# Fitting a minibinder to a polysaccharide deacetylase family protein

The surface this binder covers combines a helical patch of nonpolar side chains and arginines with loops from near both ends of the target chain. The target is a polysaccharide deacetylase family protein from Micromonosporaceae, and the minibinder has 68 residues. All structures and outcomes here are model predictions, not laboratory measurements.

Target sequence: MQATTAASRAVRAAGRWSTSPVGTVRRVDTAQPEIVLTYDDGPDPVGTPAVLRALADFGATATFFVLVKRVRRHPSLLDEILAAGHEVALHGFDHTRLTRLGPEEAGRRTRDARAELEQRTGRPVTWFRAPYGALLPRHWVEIRRAGLTPVAWGPTVGDWRELPEPVLAEDGLRQAGPGEIVLCHDGFAGEADGGEPGRAPTFDRGRLAALLLSGLRDRGLAGRALGVVARHGRVRRWAWFKR

Starting design: DDPSIIIIVDDDDDGDDLRFEARNVPDEDARALIDFLEEQLREAEANGDPRSARKLRAAIRFLQRQLR

Backbone model:
Amino acid sequence: MQATTAASRAVRAAGRWSTSPVGTVRRVDTAQPEIVLTYDDGPDPVGTPAVLRALADFGATATFFVLVKRVRRHPSLLDEILAAGHEVALHGFDHTRLTRLGPEEAGRRTRDARAELEQRTGRPVTWFRAPYGALLPRHWVEIRRAGLTPVAWGPTVGDWRELPEPVLAEDGLRQAGPGEIVLCHDGFAGEADGGEPGRAPTFDRGRLAALLLSGLRDRGLAGRALGVVARHGRVRRWAWFKR
Amino acid sequence: DDPSIIIIVDDDDDGDDLRFEARNVPDEDARALIDFLEEQLREAEANGDPRSARKLRAAIRFLQRQLR
């Protein structure tokens, strides 16, 4: 039965990153001069609009891994992310470290958050980034059974630190390359978001985003959402688990 | 001791040259992975996807050896 082979191949190619045997998406092998931009912990009433403006100024797209708790507080910001042509993905209900929960509870919580986000966006939600990148194999299995594909990162701007924007941008740029997945944040998830104690940095997230984007442009790299780059290339995975 | 768990899987989709390494994989983690990968293997076989099936079998065999 080969009548649907082309369609089946297209569906499997589009879902290639979700069918990996073990591991978390680490990068995409692409022949195009593009890099994946990702933003965790939003939507945030200050950081998210500032990042959106910078992305628009440079004609870039990104994937926003959102906290459903914050989406409930800022539903119009979710709409703005989508209207600007960016991808929305799941960062959980809140910023609780999932490895502190039993695997089944982590799975139920994450599945419920996925369902709510899909209802609000009207679109499938398939990418998931665990708070703190923390997944043990049993938690990873539950995330996969929830229909989600875990995503990690390579380069990061390290924007949880209180450092000047040019220093943070350069840290991300030092590791930049085609198909790398850059970790950034458009907000800060502290205790009010179920996260661990910490102090929000005070730098300008819009300026940081603009400096990063300018440096990528100088390197000939176009910033794009994960879903876009994944259609252009082959998703690569890394089986690293940590508490 | 560091309680890190590291499973490295070569993700060369086209080759038979798969490489695996593991460190400190508890039996319950290995069993959960095996059970899930067997589900995925059945799906790959049903969909006629021999490349995925090959990778899944190799990963399952590697994880089964961790249970000894």

On the binder's first helix, Glu28 and Asp29 meet target Arg138, Leu33 rests on target Pro137 and Trp140, and Phe36 lies across target Trp140, Val141, Arg144 and Arg145. The second helix reaches target Pro21, while the first strand makes backbone hydrogen bonds with target Ala239 and Phe241. Each variant is compared with its parent, the best design so far.

## 1. S4T+D35G+Q66L

Per the model, S4T+D35G+Q66L probably enhances recognition of the target. Binder Thr4, in a loop, adds a methyl group and grazes target Trp240 as well as Phe241. Gly35 stays marginal, Leu66 has no lasting contact, and unchanged Asp29 gains packing against target Arg138. No single replacement clearly explains the improvement. This variant becomes the parent.

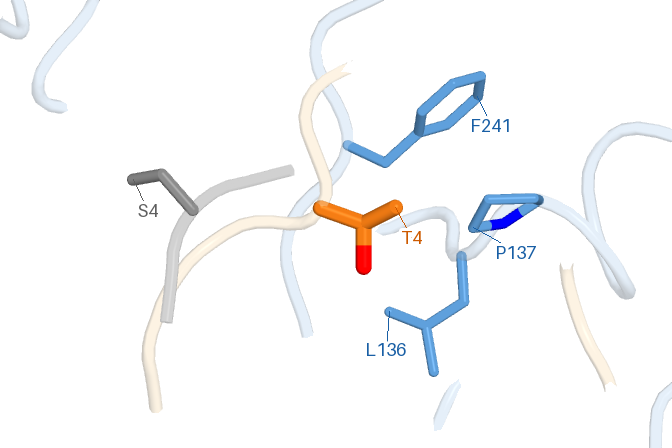
S4T near target Pro137 and Phe241, with the old side chain gray, the new orange and target residues blue. Dashes in these pictures mark polar contacts in a single prediction; only those that persist from model to model count as bonds in the text.

## 2. D13N+E28D+L33M+F36M

With D13N+E28D+L33M+F36M, the prediction is much worse binding. The shorter Asp28 loses its salt bridge to target Arg138, and binder Asp29 loses its salt bridge and backbone hydrogen bond there too. Both methionines still pack, though Met33 trades target Trp140 for Phe241. Lost charge pairing and more flexible side chains may both contribute.

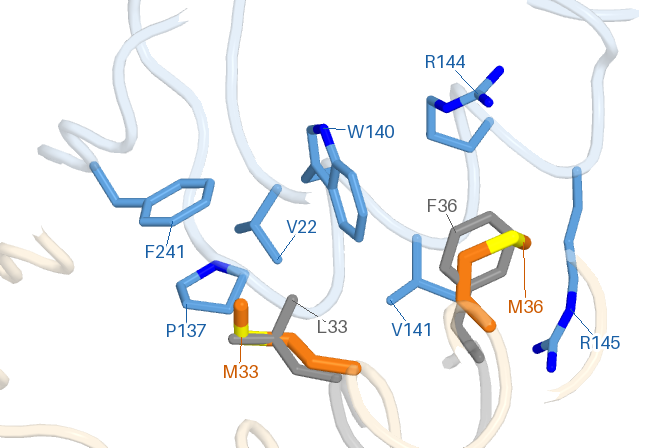
F36M and L33M among target Pro137, Trp140, Val141 and Phe241.

## 3. P3V+Q40E+E43K

It would seem that P3V+Q40E+E43K leaves predicted affinity where it was. Binder position 3 gives up faint contact with target Phe241 and Lys242, position 40 still just brushes target Arg144, and position 43 remains uninvolved. Little changes at the interface, and the parent stays.

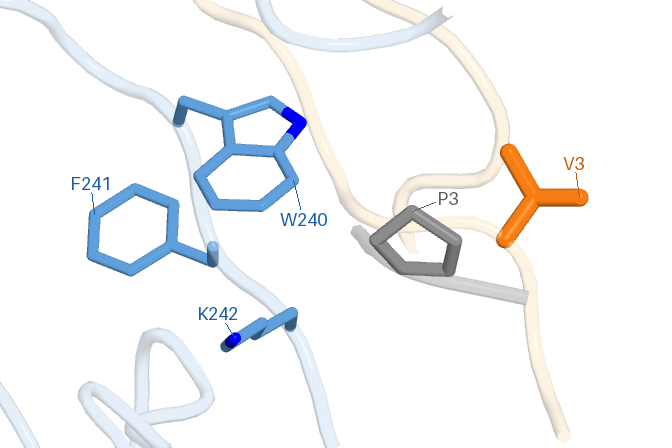
P3V beside target Trp240, Phe241 and Lys242.

## 4. D10N+E28M+L33I

Seemingly, the computed affinity of D10N+E28M+L33I is lower than the parent's. Uncharged Met28 still lies against target Arg138 but cannot form a salt bridge, and binder Asp29 stops packing there. Ile33, which branches closer to the backbone than leucine, loses target Trp140. Either charge or shape could account for the drop.

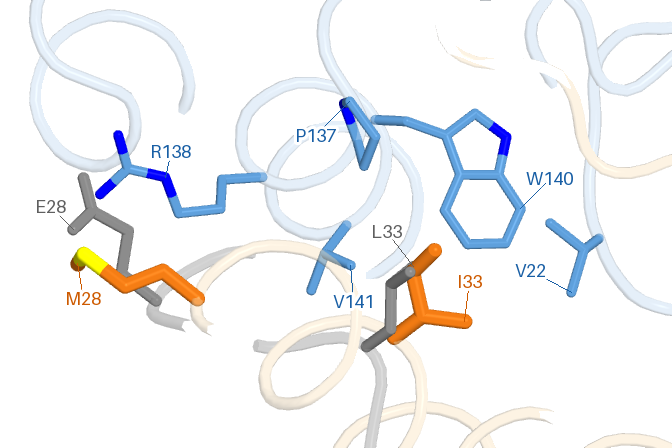
L33I and E28M near target Pro137, Arg138 and Trp140.

## 5. I8L+E39Q+K55L

Carrying I8L+E39Q+K55L, the binder is expected to attach about as firmly as before. Gln39 gives up a salt bridge to target Arg145. On the second helix, Leu55 exchanges a hydrogen bond to target Thr19 for packing against Pro21, while binder position 8 stays disengaged. Those polar contacts appear dispensable, or the new packing compensates. The parent is kept.

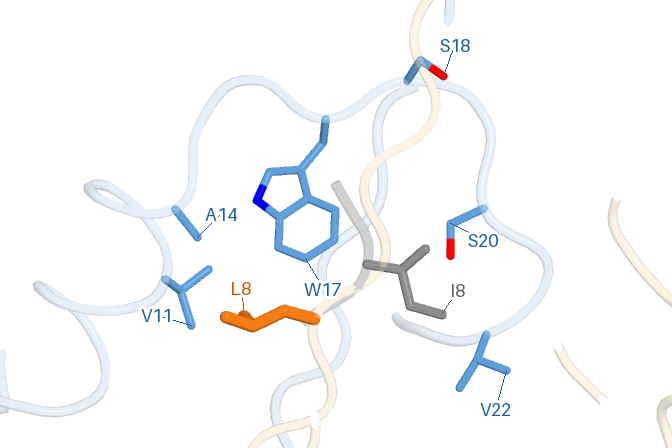
I8L near target Trp17, Ser18 and Ser20.

## 6. V9T+D13Q+D29P

Per the model, V9T+D13Q+D29P probably impairs recognition. Binder Pro29 keeps contact with target Pro137 but loses all of aspartate's interactions with Arg138, and binder Leu33 slips off target Val22. Proline has neither a charge nor side-chain hydrogen bonding, a plausible cause given that contacts at positions 9 and 13 are unchanged.

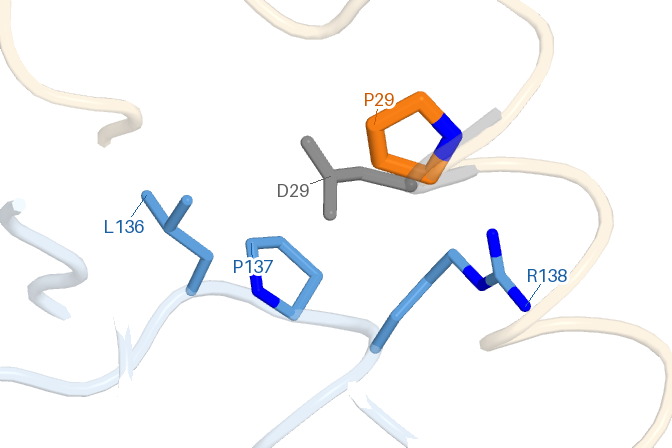
D29P beside target Leu136, Pro137 and Arg138.

## 7. I6A+F36A+L56I

The verdict on I6A+F36A+L56I is far weaker predicted binding. Where the phenyl ring spans target Trp140, Val141, Arg144 and Arg145, alanine's methyl reaches only Val141. The binder shifts, and its Asp29 loses packing and hydrogen bonding with target Arg138. Contacts at positions 6 and 56 change little, making the missing ring the likeliest cause.

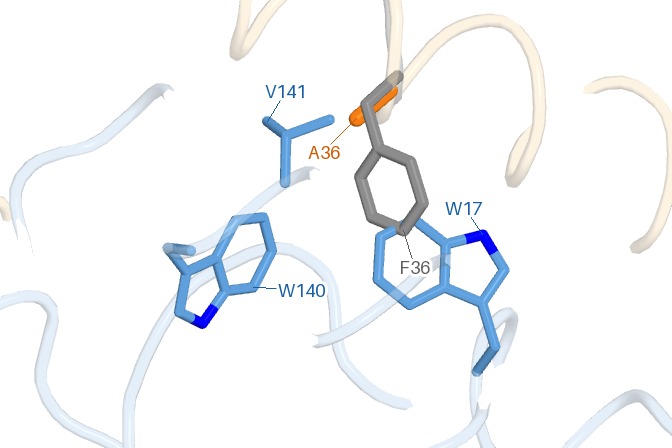
F36A near target Trp17, Trp140 and Val141.

## 8. I7V+F36Y+Q40E

I7V+F36Y+Q40E appears to leave modelled affinity about level. Binder Tyr36 no longer packs against target Arg145, but still covers Trp140, Val141 and Arg144 and hydrogen bonds to the last. Val7 and Glu40 shed only glancing contacts. A similarly sized aromatic ring seems acceptable here, though the parent stays.

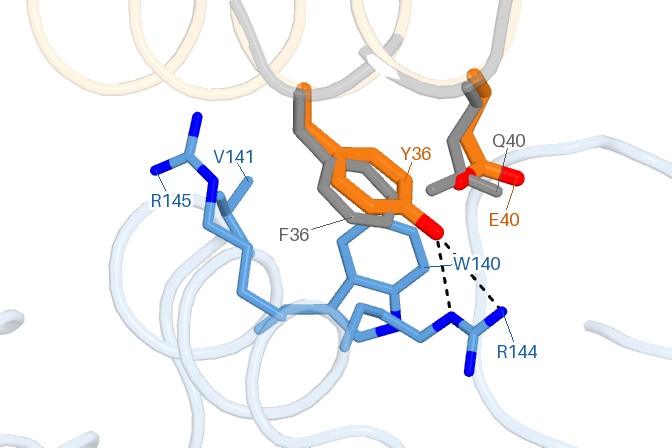
F36Y and Q40E with target Trp140, Val141, Arg144 and Arg145.

## 9. D12S+L33M+F36W+L37W

For D12S+L33M+F36W+L37W, predicted affinity is apparently far below the parent's. Binder Trp36 keeps phenylalanine's partners, but Trp37 swaps packing against target Pro21 and Val22 for a hydrogen bond to Pro21's backbone. Binder Met33 trades target Val22 for Phe241. The binder moves, and its Lys55 loses target Thr19. The added bulk may crowd the interface, outweighing Ser12's new hydrogen bond to target Arg234.

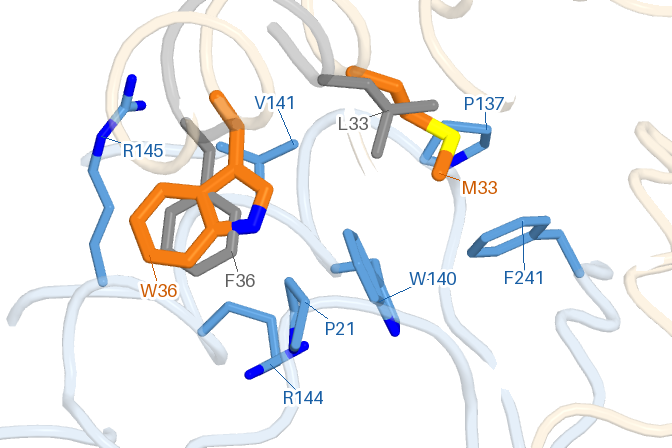
F36W and L33M among target Pro21, Pro137, Trp140 and Phe241.

## 10. T4L+D11E+D29I+L33S

Carrying T4L+D11E+D29I+L33S, the binder is predicted to attach far less firmly. The model cannot place it reliably, so its contacts are unknown. Presumably Ile29 forfeits the charge pairing with target Arg138, while small, polar Ser33 cannot replace leucine against target Val22, Pro137 and Trp140.

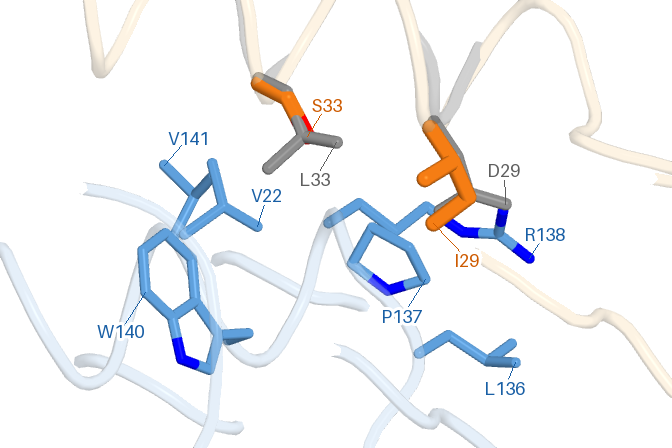
D29I and L33S overlaid on the parent's pose, near target Pro137, Arg138 and Trp140.

## 11. D1E+E28D+L33E+F36H

Per the model, D1E+E28D+L33E+F36H probably impairs recognition severely. No dependable complex emerges. Judging from the parent, Glu33 would bury a charge beside target Pro137 and Trp140, His36 offers a smaller, more polar ring, and Asp28 may fall short of target Arg138.

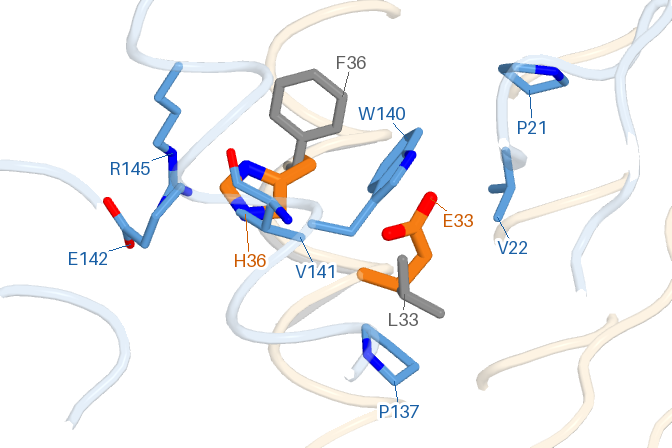
F36H and L33E overlaid on the parent's pose, near target Val22, Trp140 and Val141.

## 12. D2G+P3V+T4L

With D2G+P3V+T4L, predicted binding is about the same. In the binder's opening loop, Leu4 now packs against target Trp240, while Gly2 and Val3 skim target Arg243. Binder Asp10 also gains a salt bridge to target Arg16. These additions bring no clear benefit, perhaps because they are peripheral, and are not carried forward.

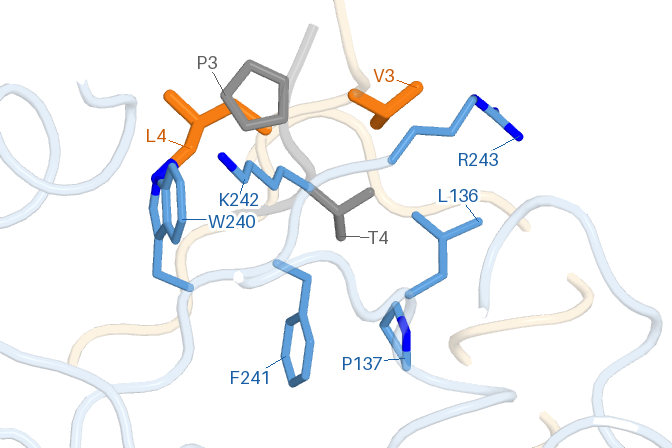
T4L and P3V beside target Trp240, Phe241 and Arg243.

## 13. P3V+D12N+R61E

It would seem that P3V+D12N+R61E leaves computed affinity essentially unchanged. The binder repositions, and its Val3 packs against target Leu136 and Pro137 and makes a backbone hydrogen bond with Phe241. Binder positions 12 and 61 remain uninvolved. The contacts do not explain the lack of gain, and the parent stays.

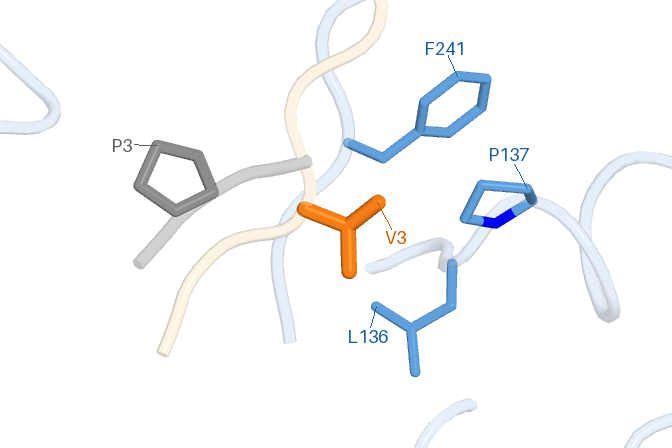
P3V with target Leu136, Pro137 and Phe241.

## 14. I7W+E28M+D29A+F36K

Seemingly, I7W+E28M+D29A+F36K has much lower predicted affinity than the parent. Its placement is too uncertain to read contacts from. The replacements remove the acids paired with target Arg138, put a positive lysine near target Arg144 and Arg145, and add bulk to the binder's strand. Any of these could hurt.

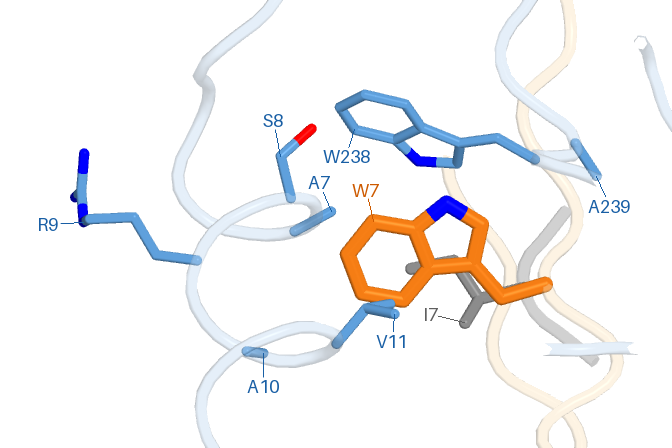
I7W overlaid on the parent's pose, near target Val11, Trp238 and Ala239.

## 15. I7K+D10E+D29N+L33M

Carrying I7K+D10E+D29N+L33M, the binder is expected to hold on much less firmly. Neutral Asn29 keeps aspartate's packing but loses the salt bridge and backbone hydrogen bond to target Arg138. The binder shifts, and its Ala32 also leaves that arginine. Met33 adds contact with target Phe241, while binder Lys7 and Glu10 only graze the surface. Packing at position 29 seems a poor substitute for charge, although that change is not isolated.

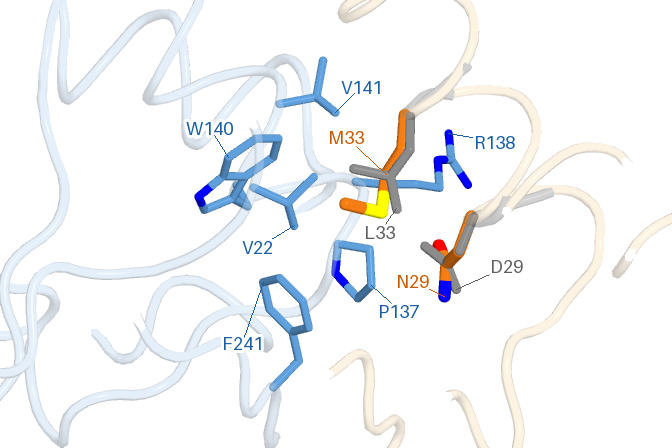
L33M and D29N among target Pro137, Arg138, Trp140 and Phe241.

## 16. P26A+Q40E+A59V+R68Q

Per the model, P26A+Q40E+A59V+R68Q probably enhances recognition. The binder settles differently: on the second helix, the larger Val59 packs against target Pro21, which alanine only brushes, and binder Glu40 forms a salt bridge with target Arg144. Ala26 lightly meets target Arg138, and Gln68 stays clear.

Q40E also appears in variants 3 and 8 with neither this bridge nor a gain, so any benefit probably depends on the new placement or the accompanying replacements. This variant becomes the parent.

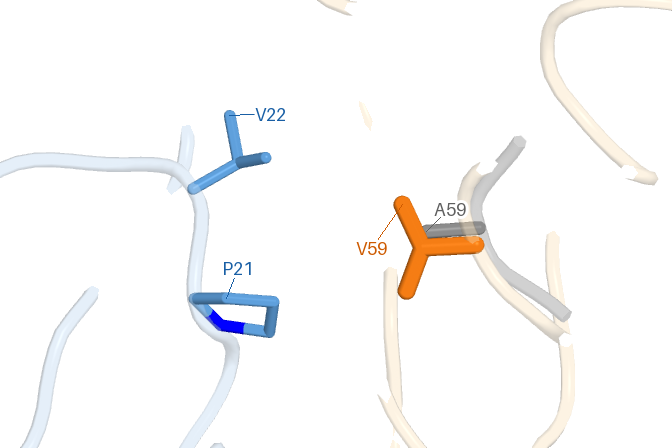
A59V beside target Pro21 and Val22.

## 17. P3V+L18M+E45R

For P3V+L18M+E45R, the prediction is binding much like the new parent's. Binder Val3 rests on target Trp240 just as proline does, and positions 18 and 45 have no persistent contact before or after. Either small nonpolar side chain seems to serve at position 3, and the parent is retained.

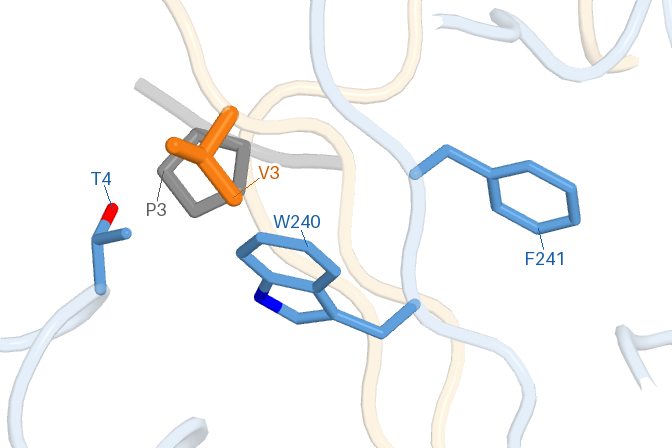
P3V near target Thr4, Trp240 and Phe241.

## What this target wants

The best design is variant 16, which carries S4T+D35G+Q66L and P26A+Q40E+A59V+R68Q. It is predicted to bind better than the start, with a confidently modelled interface.

Final design: DDPTIIIIVDDDDDGDDLRFEARNVADEDARALIGFLEEELREAEANGDPRSARKLRAVIRFLQRLLQ

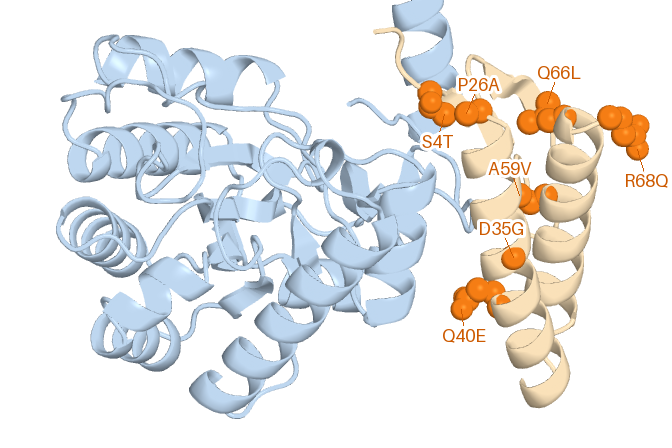
The final complex, with the target pale blue, the binder pale orange and side chains that differ from the start as orange spheres.

The predictions favor a first helix that pairs a nonpolar center with flanking acids. Binder Leu33 fits target Val22, Pro137 and Trp140. Phenylalanine or tyrosine at binder position 36 covers target Trp140, Val141 and Arg144, and binder Glu28 and Asp29 pair with target Arg138. Every variant altering position 28, 29 or 33 fares worse, although none tests one replacement alone.

Around that center, the favored design sets Leu37, Leu56 and Val59 against target Pro21, pairs Glu40 with target Arg144, and keeps backbone hydrogen bonds to target Ala239 and Phe241. Binder positions 2 to 4, 39 and 55 appear more forgiving, and extra loop contacts do not reliably help.

The predictions argue against neutralizing the acids facing target Arg138, shortening binder Glu28, or making position 33 polar or differently shaped. They also discourage losing the six-membered ring at position 36 or putting tryptophans at both 36 and 37.